# Residue-level notes on a minibinder against a DUF7674 domain-containing protein

The target was a DUF7674 domain-containing protein from the Acinetobacter calcoaceticus/baumannii complex; the chain studied may be one domain of it. The binder was a 91-residue minibinder. Every structure described here was modelled, and whether a replacement helped, hurt or left binding unchanged was likewise a computed judgement, not a laboratory result.

Target sequence: MTNTEEFFERVLREIPELRNFYQDELNYWAPEKPPLTLFMSNFARELLTLNIDNELLIKILNLIELAISSSNDNLSNAVATGFLETLYFNFPKESKESFHSILGEKARDHIDRLASFYG

Starting binder sequence: NSYKEKVEELIAVLESMLEEIKSNPKISEKTKEMVKKINLDDFTGDKKYTDKKYKQILDLLLLLRSVLVKILIKFGGYSSDEVSKNFPLAV

Structure prediction before any mutation:
Amino acid sequence: MTNTEEFFERVLREIPELRNFYQDELNYWAPEKPPLTLFMSNFARELLTLNIDNELLIKILNLIELAISSSNDNLSNAVATGFLETLYFNFPKESKESFHSILGEKARDHIDRLASFYG
Amino acid sequence: NSYKEKVEELIAVLESMLEEIKSNPKISEKTKEMVKKINLDDFTGDKKYTDKKYKQILDLLLLLRSVLVKILIKFGGYSSDEVSKNFPLAV
Repeated sequence: MTNTEEFFERVLREIPELRNFYQDELNYWAPEKPPLTLFMSNFARELLTLNIDNELLIKILNLIELAISSSNDNLSNAVATGFLETLYFNFPKESKESFHSILGEKARDHIDRLASFYG
Repeated sequence: NSYKEKVEELIAVLESMLEEIKSNPKISEKTKEMVKKINLDDFTGDKKYTDKKYKQILDLLLLLRSVLVKILIKFGGYSSDEVSKNFPLAV
């Protein structure tokens, strides 16, 4: 995984329902680009409005792990602080422990170091 | 105050909190490395956004502040009163 555009496109390939939101966000901010961390955060919030199954969620978490593992700091920082943090802290409370259990190693380490993964 | 002014004030508070976390000897190097991933540069400068766009930025920055508050209390040796006193939120 090399850049933020690749991250967005790979998530959109798995969840085509997010395509309209993605394009609407770009249009809303035009002619500027959306601030990257905000875009990642809003993308995660939109994902949480969908009914995705556990198998699809695991695929998205694998993409997060690839992005966080990247040597591209712009990509890894925006995915960690924008997408992952928003997804975790807004995940349904009754499912947070299950969600935490399927995080990749680097994503889980990120969440565990911030404060409380249950709280 | 406009949402732009609230964003500017909150960025200043966040920068102060980040500097405290980076210099706090009670906070592990691993936690400091993760905090360094928080990049506020996208929200600074001479950019002109609508009020509604600044509201979206403000909401994200408030989320990031809540993370930094938890780090300061859990790992940094702060009480919630000390965080409020040293890093006041005017918004």

The site on the target was largely helical. One part centered on Tyr28 and Trp29 and ran through a loop containing Glu32, Lys33 and Pro35 to Thr37 and Leu38. Another was the target's C-terminal helix, where Arg113, Leu114, Phe117 and Tyr118 offered a mix of positive charge, aliphatic surface and aromatic rings. Asn42, Asn77 and Thr81 added polar surface between them. The binder met this site with its second and third helices and the loop joining them. In each section below, the parent is the design that the replacement was made in and compared with.

## 1. K30E

The replacement put a glutamate at binder Lys30, on the second helix. In the parent, Lys30 formed a salt bridge with target Asp109, but it also lay against target Arg113, which carries the same positive charge.

The variant was predicted to bind far better, and it became the new parent. Glu30 still rested against Arg113, though no salt bridge between them was modelled, and the one with Asp109 was gone. The likely reason is that removing the like charge beside Arg113 was worth more than the lost pairing. Nearby, binder Thr31 and Met34 now met target Phe117.

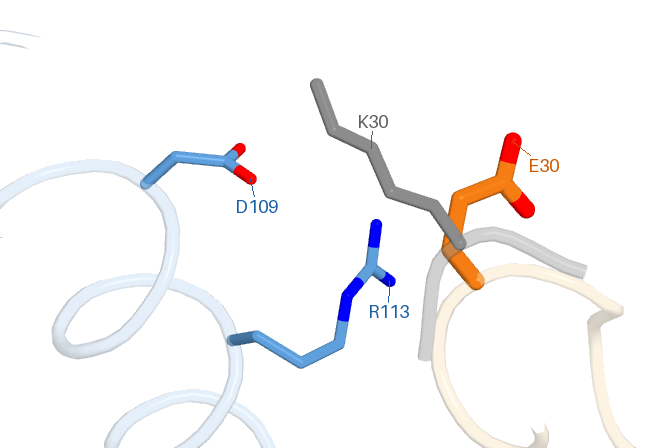
Close-up of K30E, with the old side chain in gray, the new one in orange and target residues Asp109 and Arg113 in blue. Only one of the repeated predictions is pictured each time, with dashes for its possible hydrogen bonds; some don't hold up in repeat predictions, and the text doesn't count them.

## 2. S28P, I38V and D42F

Three binder loop residues were replaced together. Ser28 made only marginal contact with target Arg113, and Ile38 had no lasting contact with the target. Asp42 did more: it sat against target Pro35, and its side chain hydrogen-bonded to the backbone of target Leu36.

By the model, this variant was much less likely to bind, and the parent was kept. The complex was not placed dependably, so no new contacts can be read. Loss of the polar Asp42 side chain may have contributed, but the three replacements were not separated.

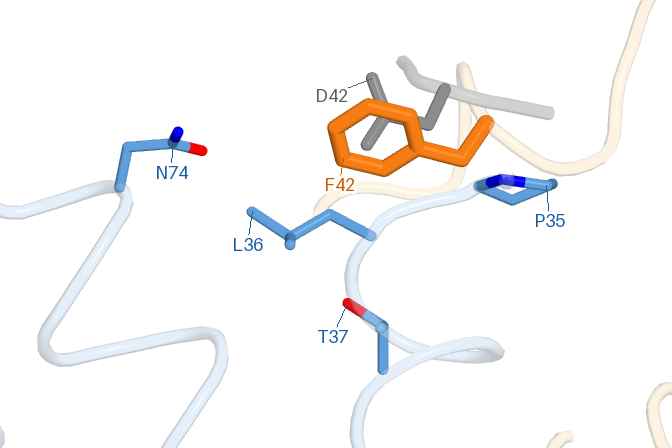
Close-up of D42F beside target residues Pro35, Leu36, Thr37 and Asn74.

## 3. K37R, K53Q and F75E

These replacements fell on the binder's second and third helices. Lys37 lay against target Asn77. Lys53 packed on target Tyr28 and Trp29, and its side chain hydrogen-bonded to the backbone of Tyr28. Phe75 rested on target Ser116 and Phe117.

The variant was more likely to bind, by the model, and the gain was a plain one; it was carried forward as the parent. Arg37 hydrogen-bonded to Asn77 and also reached target Ala80. Gln53 kept the contacts of the lysine. Glu75 formed a salt bridge with target Arg113 while still touching Phe117. The new charge pair is a reasonable source of the gain, but the three replacements share the credit.

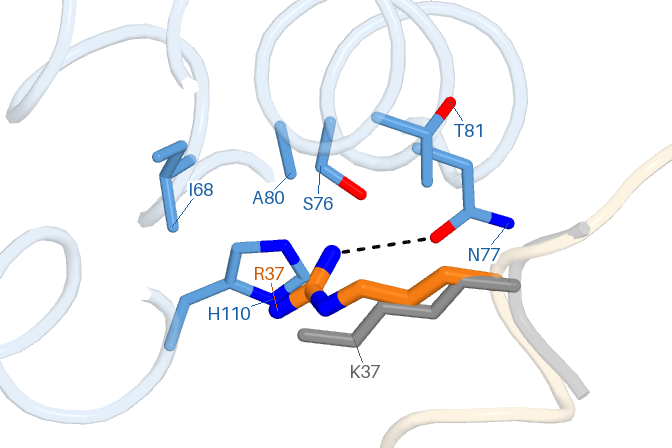
Close-up of K37R near target residues Ser76, Asn77, Ala80 and Thr81.

## 4. L64H

Binder Leu64, on the third helix, had no lasting contact with the target. The replacement gave it a polar, aromatic histidine.

The variant was predicted to bind about as well as the parent, which was retained. His64 only grazed target Thr37 and Thr81. A position that contributes so little contact probably has little influence on binding, whichever of these two side chains it holds.

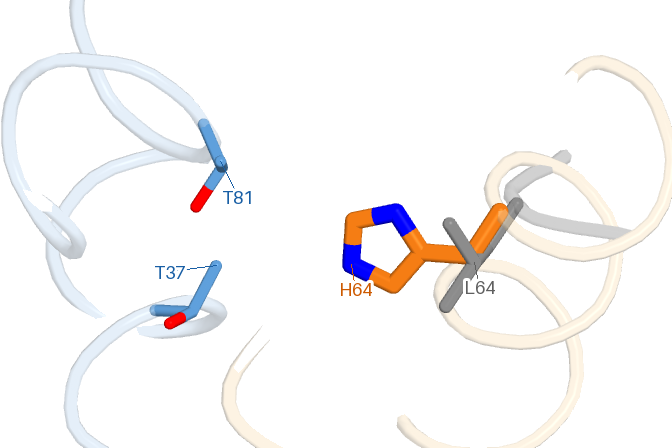
Close-up of L64H with target residues Thr37 and Thr81.

## 5. Q56Y, K70L and E75Q

All three residues were on the binder's third helix. Gln56 hydrogen-bonded to target Asn42. Lys70 lay across target Phe117 and Tyr118. Glu75 held the salt bridge with target Arg113 and touched Phe117.

This variant was predicted to bind far worse, so the parent stayed in place. Tyr56 kept the hydrogen bond to Asn42 and added packing on target Trp29 and Leu38, while Leu70 kept both aromatic neighbors. Gln75, being uncharged, lost the salt bridge. That loss is a plausible cause, though the replacements were not tested apart.

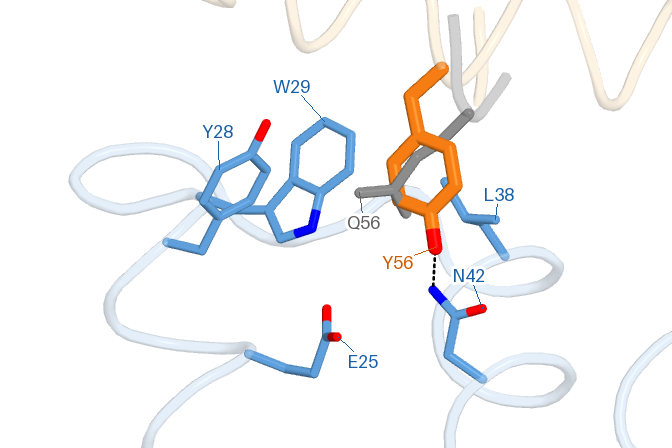
Close-up of Q56Y among target residues Tyr28, Trp29, Leu38 and Asn42.

## 6. L60F

Binder Leu60, on the third helix, packed on target Thr37 and Leu38. Phenylalanine kept the position hydrophobic but made it larger and aromatic.

By the model, the variant was no more and no less likely to bind, and the parent was not replaced. Phe60 kept both contacts and added target Ser41. Elsewhere, binder Gln56 exchanged its hydrogen bond to target Asn42 for one to Tyr28. The extra contact brought no predicted benefit, perhaps because leucine already covered this small greasy patch.

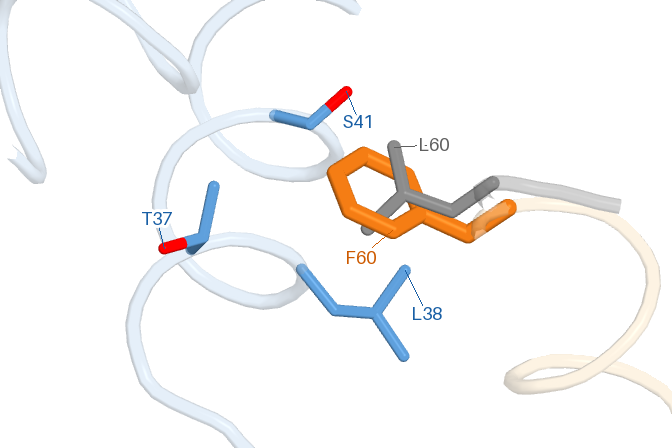
Close-up of L60F against target residues Thr37, Leu38 and Ser41.

## 7. V67L

Binder Val67, on the third helix, packed on target Leu114 and Tyr118. Leucine extended this aliphatic side chain slightly.

Predicted binding was essentially unchanged, and the parent remained. Leu67 held both earlier contacts and also reached target Phe117. The two side chains are alike in character, which probably explains why the model treated them as equivalent.

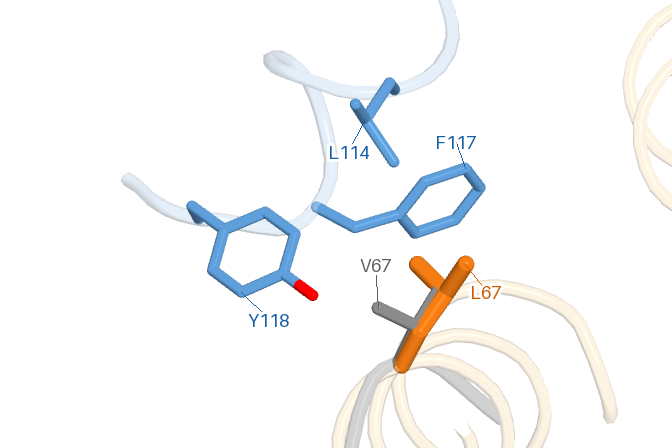
Close-up of V67L beside target residues Leu114, Phe117 and Tyr118.

## 8. S66E

Binder Ser66, on the third helix, made only slight contact with target Tyr118. The replacement introduced a longer, negatively charged side chain.

The model rated the variant as likely to bind as the parent, which was kept. Glu66 had no lasting contact with the target, so its charge seems to have found neither a partner nor a penalty there.

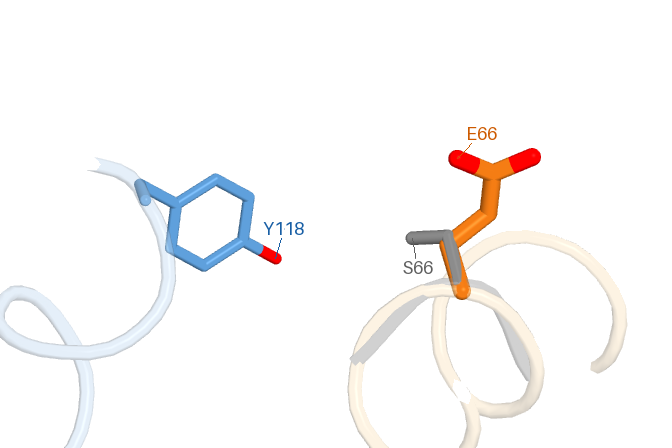
Close-up of S66E near target residue Tyr118.

## 9. T31D

Binder Thr31, on the second helix, packed on target Phe117. Aspartate is similar in size but carries a negative charge.

The variant was predicted to bind worse, and the parent was kept. This came despite an apparent improvement: Asp31 still touched Phe117 and gained both packing and a salt bridge with target Arg113. The contacts do not explain the result. They do show that a new charge pair need not improve a prediction.

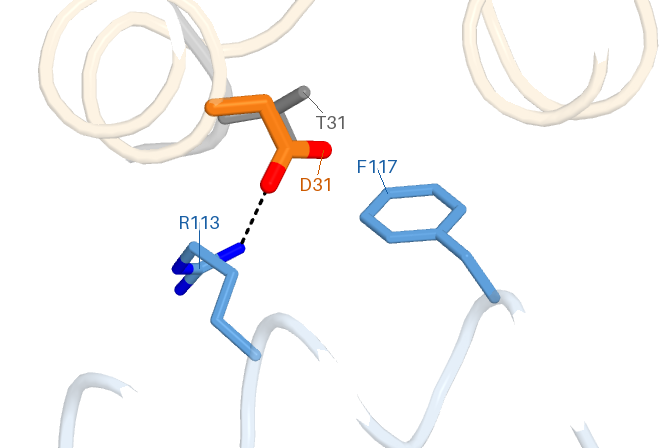
Close-up of T31D with target residues Arg113 and Phe117.

## 10. T50W

Binder Thr50, in the loop before the third helix, made only faint contact with target Tyr28. Tryptophan is far larger and aromatic.

By the model, the variant was much less likely to bind, and it was not carried forward. Trp50 found no lasting place on the target, and binder Lys74 lost its side-chain hydrogen bond to the backbone of target Ser116. The sheer size of the new ring may have been hard to accommodate, but the contacts do not settle the matter.

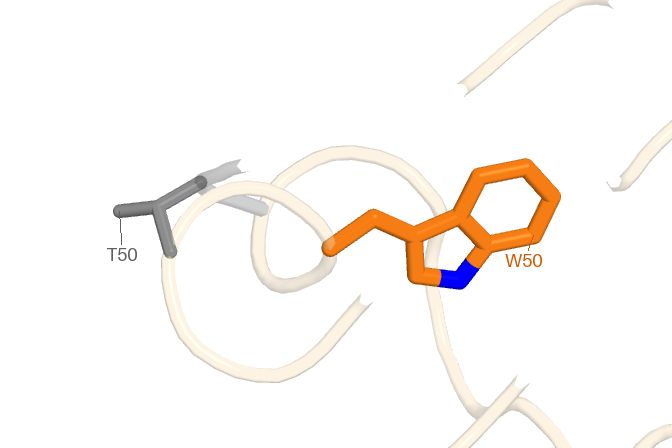
Close-up of T50W, with the old binder laid onto the new pose and no target residue close enough to be drawn.

## 11. I38S, D42M and S66Y

Binder Ile38, in the loop, brushed target Thr81, and Ser66, on the third helix, brushed target Tyr118. Asp42, also in the loop, sat against target Pro35 and hydrogen-bonded through its side chain to the backbone of Leu36.

The variant was predicted to bind about as well as the parent, which stayed. Ser38 touched Thr81 as lightly as before, and Tyr66 now packed on Tyr118. Met42 lost the hydrogen bond but packed on Pro35, Leu36 and Thr37. Hydrophobic contact may have made up for the lost polar one, although compensation among the three replacements cannot be excluded.

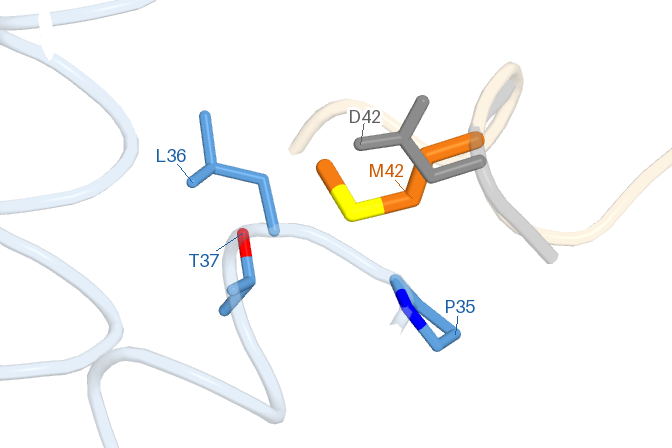
Close-up of D42M beside target residues Pro35, Leu36 and Thr37.

## 12. Y49R, Q53W and V67F

Binder Tyr49, in the loop, packed on target Trp29, Glu32 and Pro35, and its side chain hydrogen-bonded to the backbone of Lys33. Gln53 packed on target Tyr28 and Trp29 and hydrogen-bonded through its side chain to the backbone of Tyr28. Val67 packed on target Leu114 and Tyr118.

This variant was predicted to bind far worse, and the parent was retained. The model gave no trustworthy arrangement from which to read contacts. Replacing two well-engaged residues near Trp29 may have been too disruptive, but the trio does not show which change mattered most.

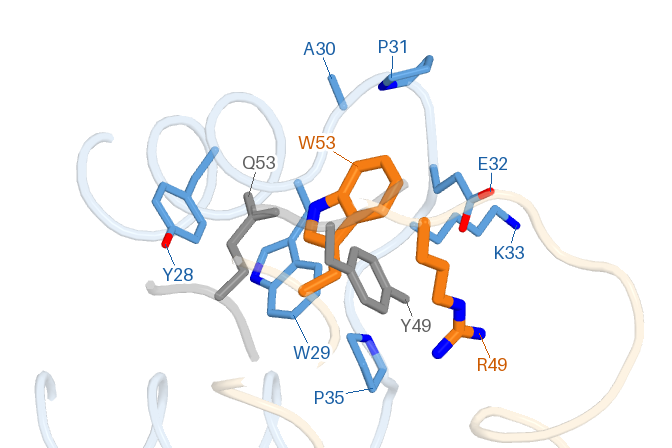
Close-up of Q53W and Y49R around target residues Tyr28, Trp29, Glu32, Lys33 and Pro35.

## 13. T31Y

The replacement put a tyrosine at binder Thr31, the second-helix residue that packed on target Phe117.

The variant was much less likely to bind, by the model, and the parent was kept. Tyr31 still met Phe117, but three third-helix contacts disappeared: binder Val67 with target Leu114, Lys70 with Tyr118, and Glu75 with Phe117. The larger ring may have crowded the space between the binder and this target helix.

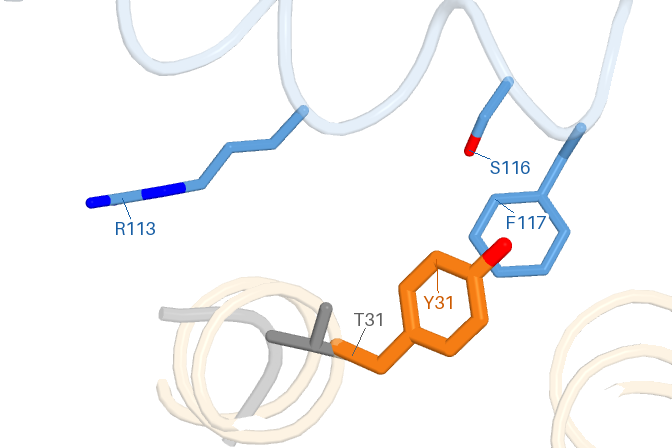
Close-up of T31Y near target residues Arg113, Ser116 and Phe117.

## 14. Y49N, Q53N and S66W

Two well-engaged binder residues and one marginal one were replaced. Tyr49 contacted target Trp29, Glu32 and Pro35 and the backbone of Lys33; Gln53 contacted Tyr28 and Trp29; Ser66 made only slight contact with Tyr118.

Binding was predicted to be far worse, and the parent was unchanged. The binder's position was too uncertain for its new contacts to be described. Asparagine is smaller than tyrosine and shorter than glutamine, so lost reach at positions 49 and 53 is a possible cause, with Trp66 also in play.

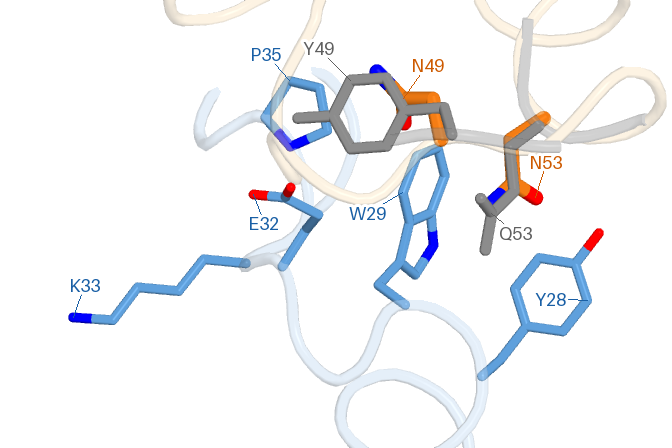
Close-up of Y49N and Q53N, laid onto the earlier design's pose, with target residues Tyr28, Trp29, Glu32, Lys33 and Pro35.

## 15. Q53H

This replacement changed binder Gln53 alone. On the third helix, it packed on target Tyr28 and Trp29, and its side chain hydrogen-bonded to the backbone of Tyr28.

By the model, the variant was much less likely to bind, and the parent was kept. No reliable placement emerged, so the fate of those contacts is unknown. Histidine is polar but has a more rigid ring, and it may not have reproduced what the flexible glutamine did.

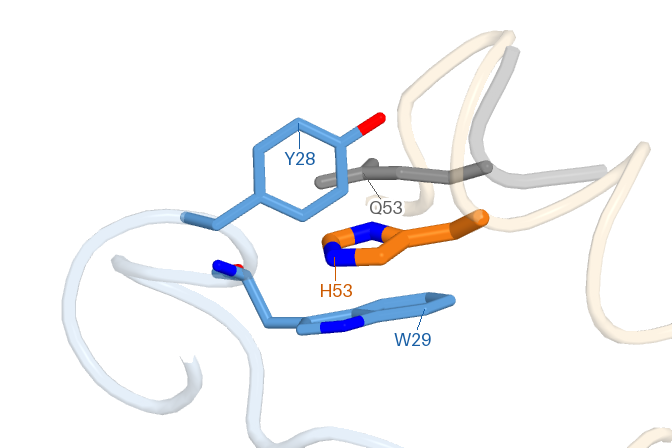
Close-up of Q53H, laid onto the earlier design's pose, with target residues Tyr28 and Trp29.

## 16. K70M, I71A and K74T

These three residues lay along the binder's third helix. Lys70 packed on target Phe117 and Tyr118, and Ile71 on Phe117. Lys74 touched Phe117 and hydrogen-bonded through its side chain to the backbone of target Ser116.

The variant was predicted to bind about as well as the parent, which was not replaced. Met70, Ala71 and Thr74 all kept their packing contacts, but the hydrogen bond to Ser116 was lost. Preserved contact with the aromatic surface may have been enough, at least for the three changes together.

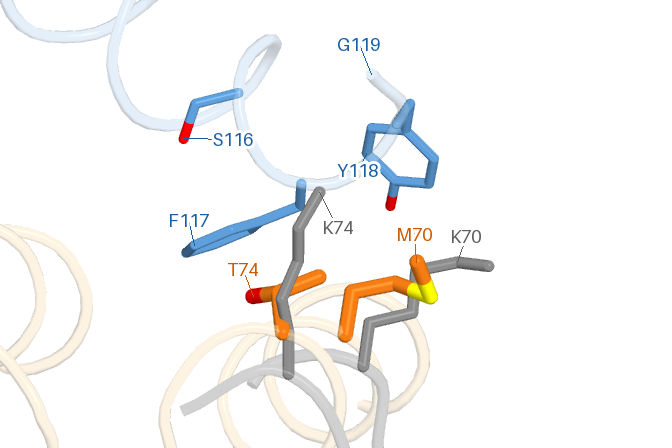
Close-up of K70M and K74T with target residues Ser116, Phe117, Tyr118 and Gly119.

## The resulting design

The overall best was the parent established by K37R, K53Q and F75E, which also carried the earlier K30E. It was predicted to bind far better than the starting design, and its interface was modelled with confidence.

Final binder sequence: NSYKEKVEELIAVLESMLEEIKSNPKISEETKEMVKRINLDDFTGDKKYTDKQYKQILDLLLLLRSVLVKILIKEGGYSSDEVSKNFPLAV

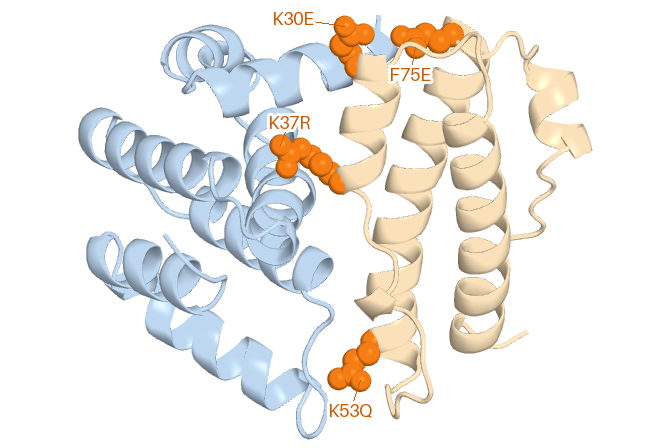
The whole final complex, with the target in pale blue, the binder in pale orange and the side chains that differ from the start as orange spheres.

## What this target wants from a binder

The predictions favor keeping positive charge away from target Arg113. Replacing Lys30 with glutamate isolated that lesson. Glutamate at position 75 is also favored, though less certainly, because it arrived and was removed in company. Extra negative charge is not always useful: aspartate at position 31 paired with Arg113 and still scored worse. Threonine is the favored residue there, and tyrosine fared worse still.

Position 53 carries the contact with target Tyr28 and Trp29. A long, flexible, polar side chain is favored: lysine and glutamine both served, while histidine alone was strongly disfavored. Tyrosine at position 49 makes many contacts nearby, but it was replaced only alongside position 53, so its own importance is unproven.

Against target Thr37, Leu38, Leu114 and Tyr118, the predictions favor modest hydrophobic residues. Leucine or phenylalanine suited position 60, and valine or leucine suited position 67. Positions 70, 71 and 74 tolerated a joint change that kept their contact with Phe117. At position 42, aspartate or methionine appears workable, while phenylalanine was seen only in a failed group.

Positions 64 and 66 offer little leverage, since changes there alone left the prediction level. A weak contact is no license for bulk, however: tryptophan at position 50 was strongly disfavored.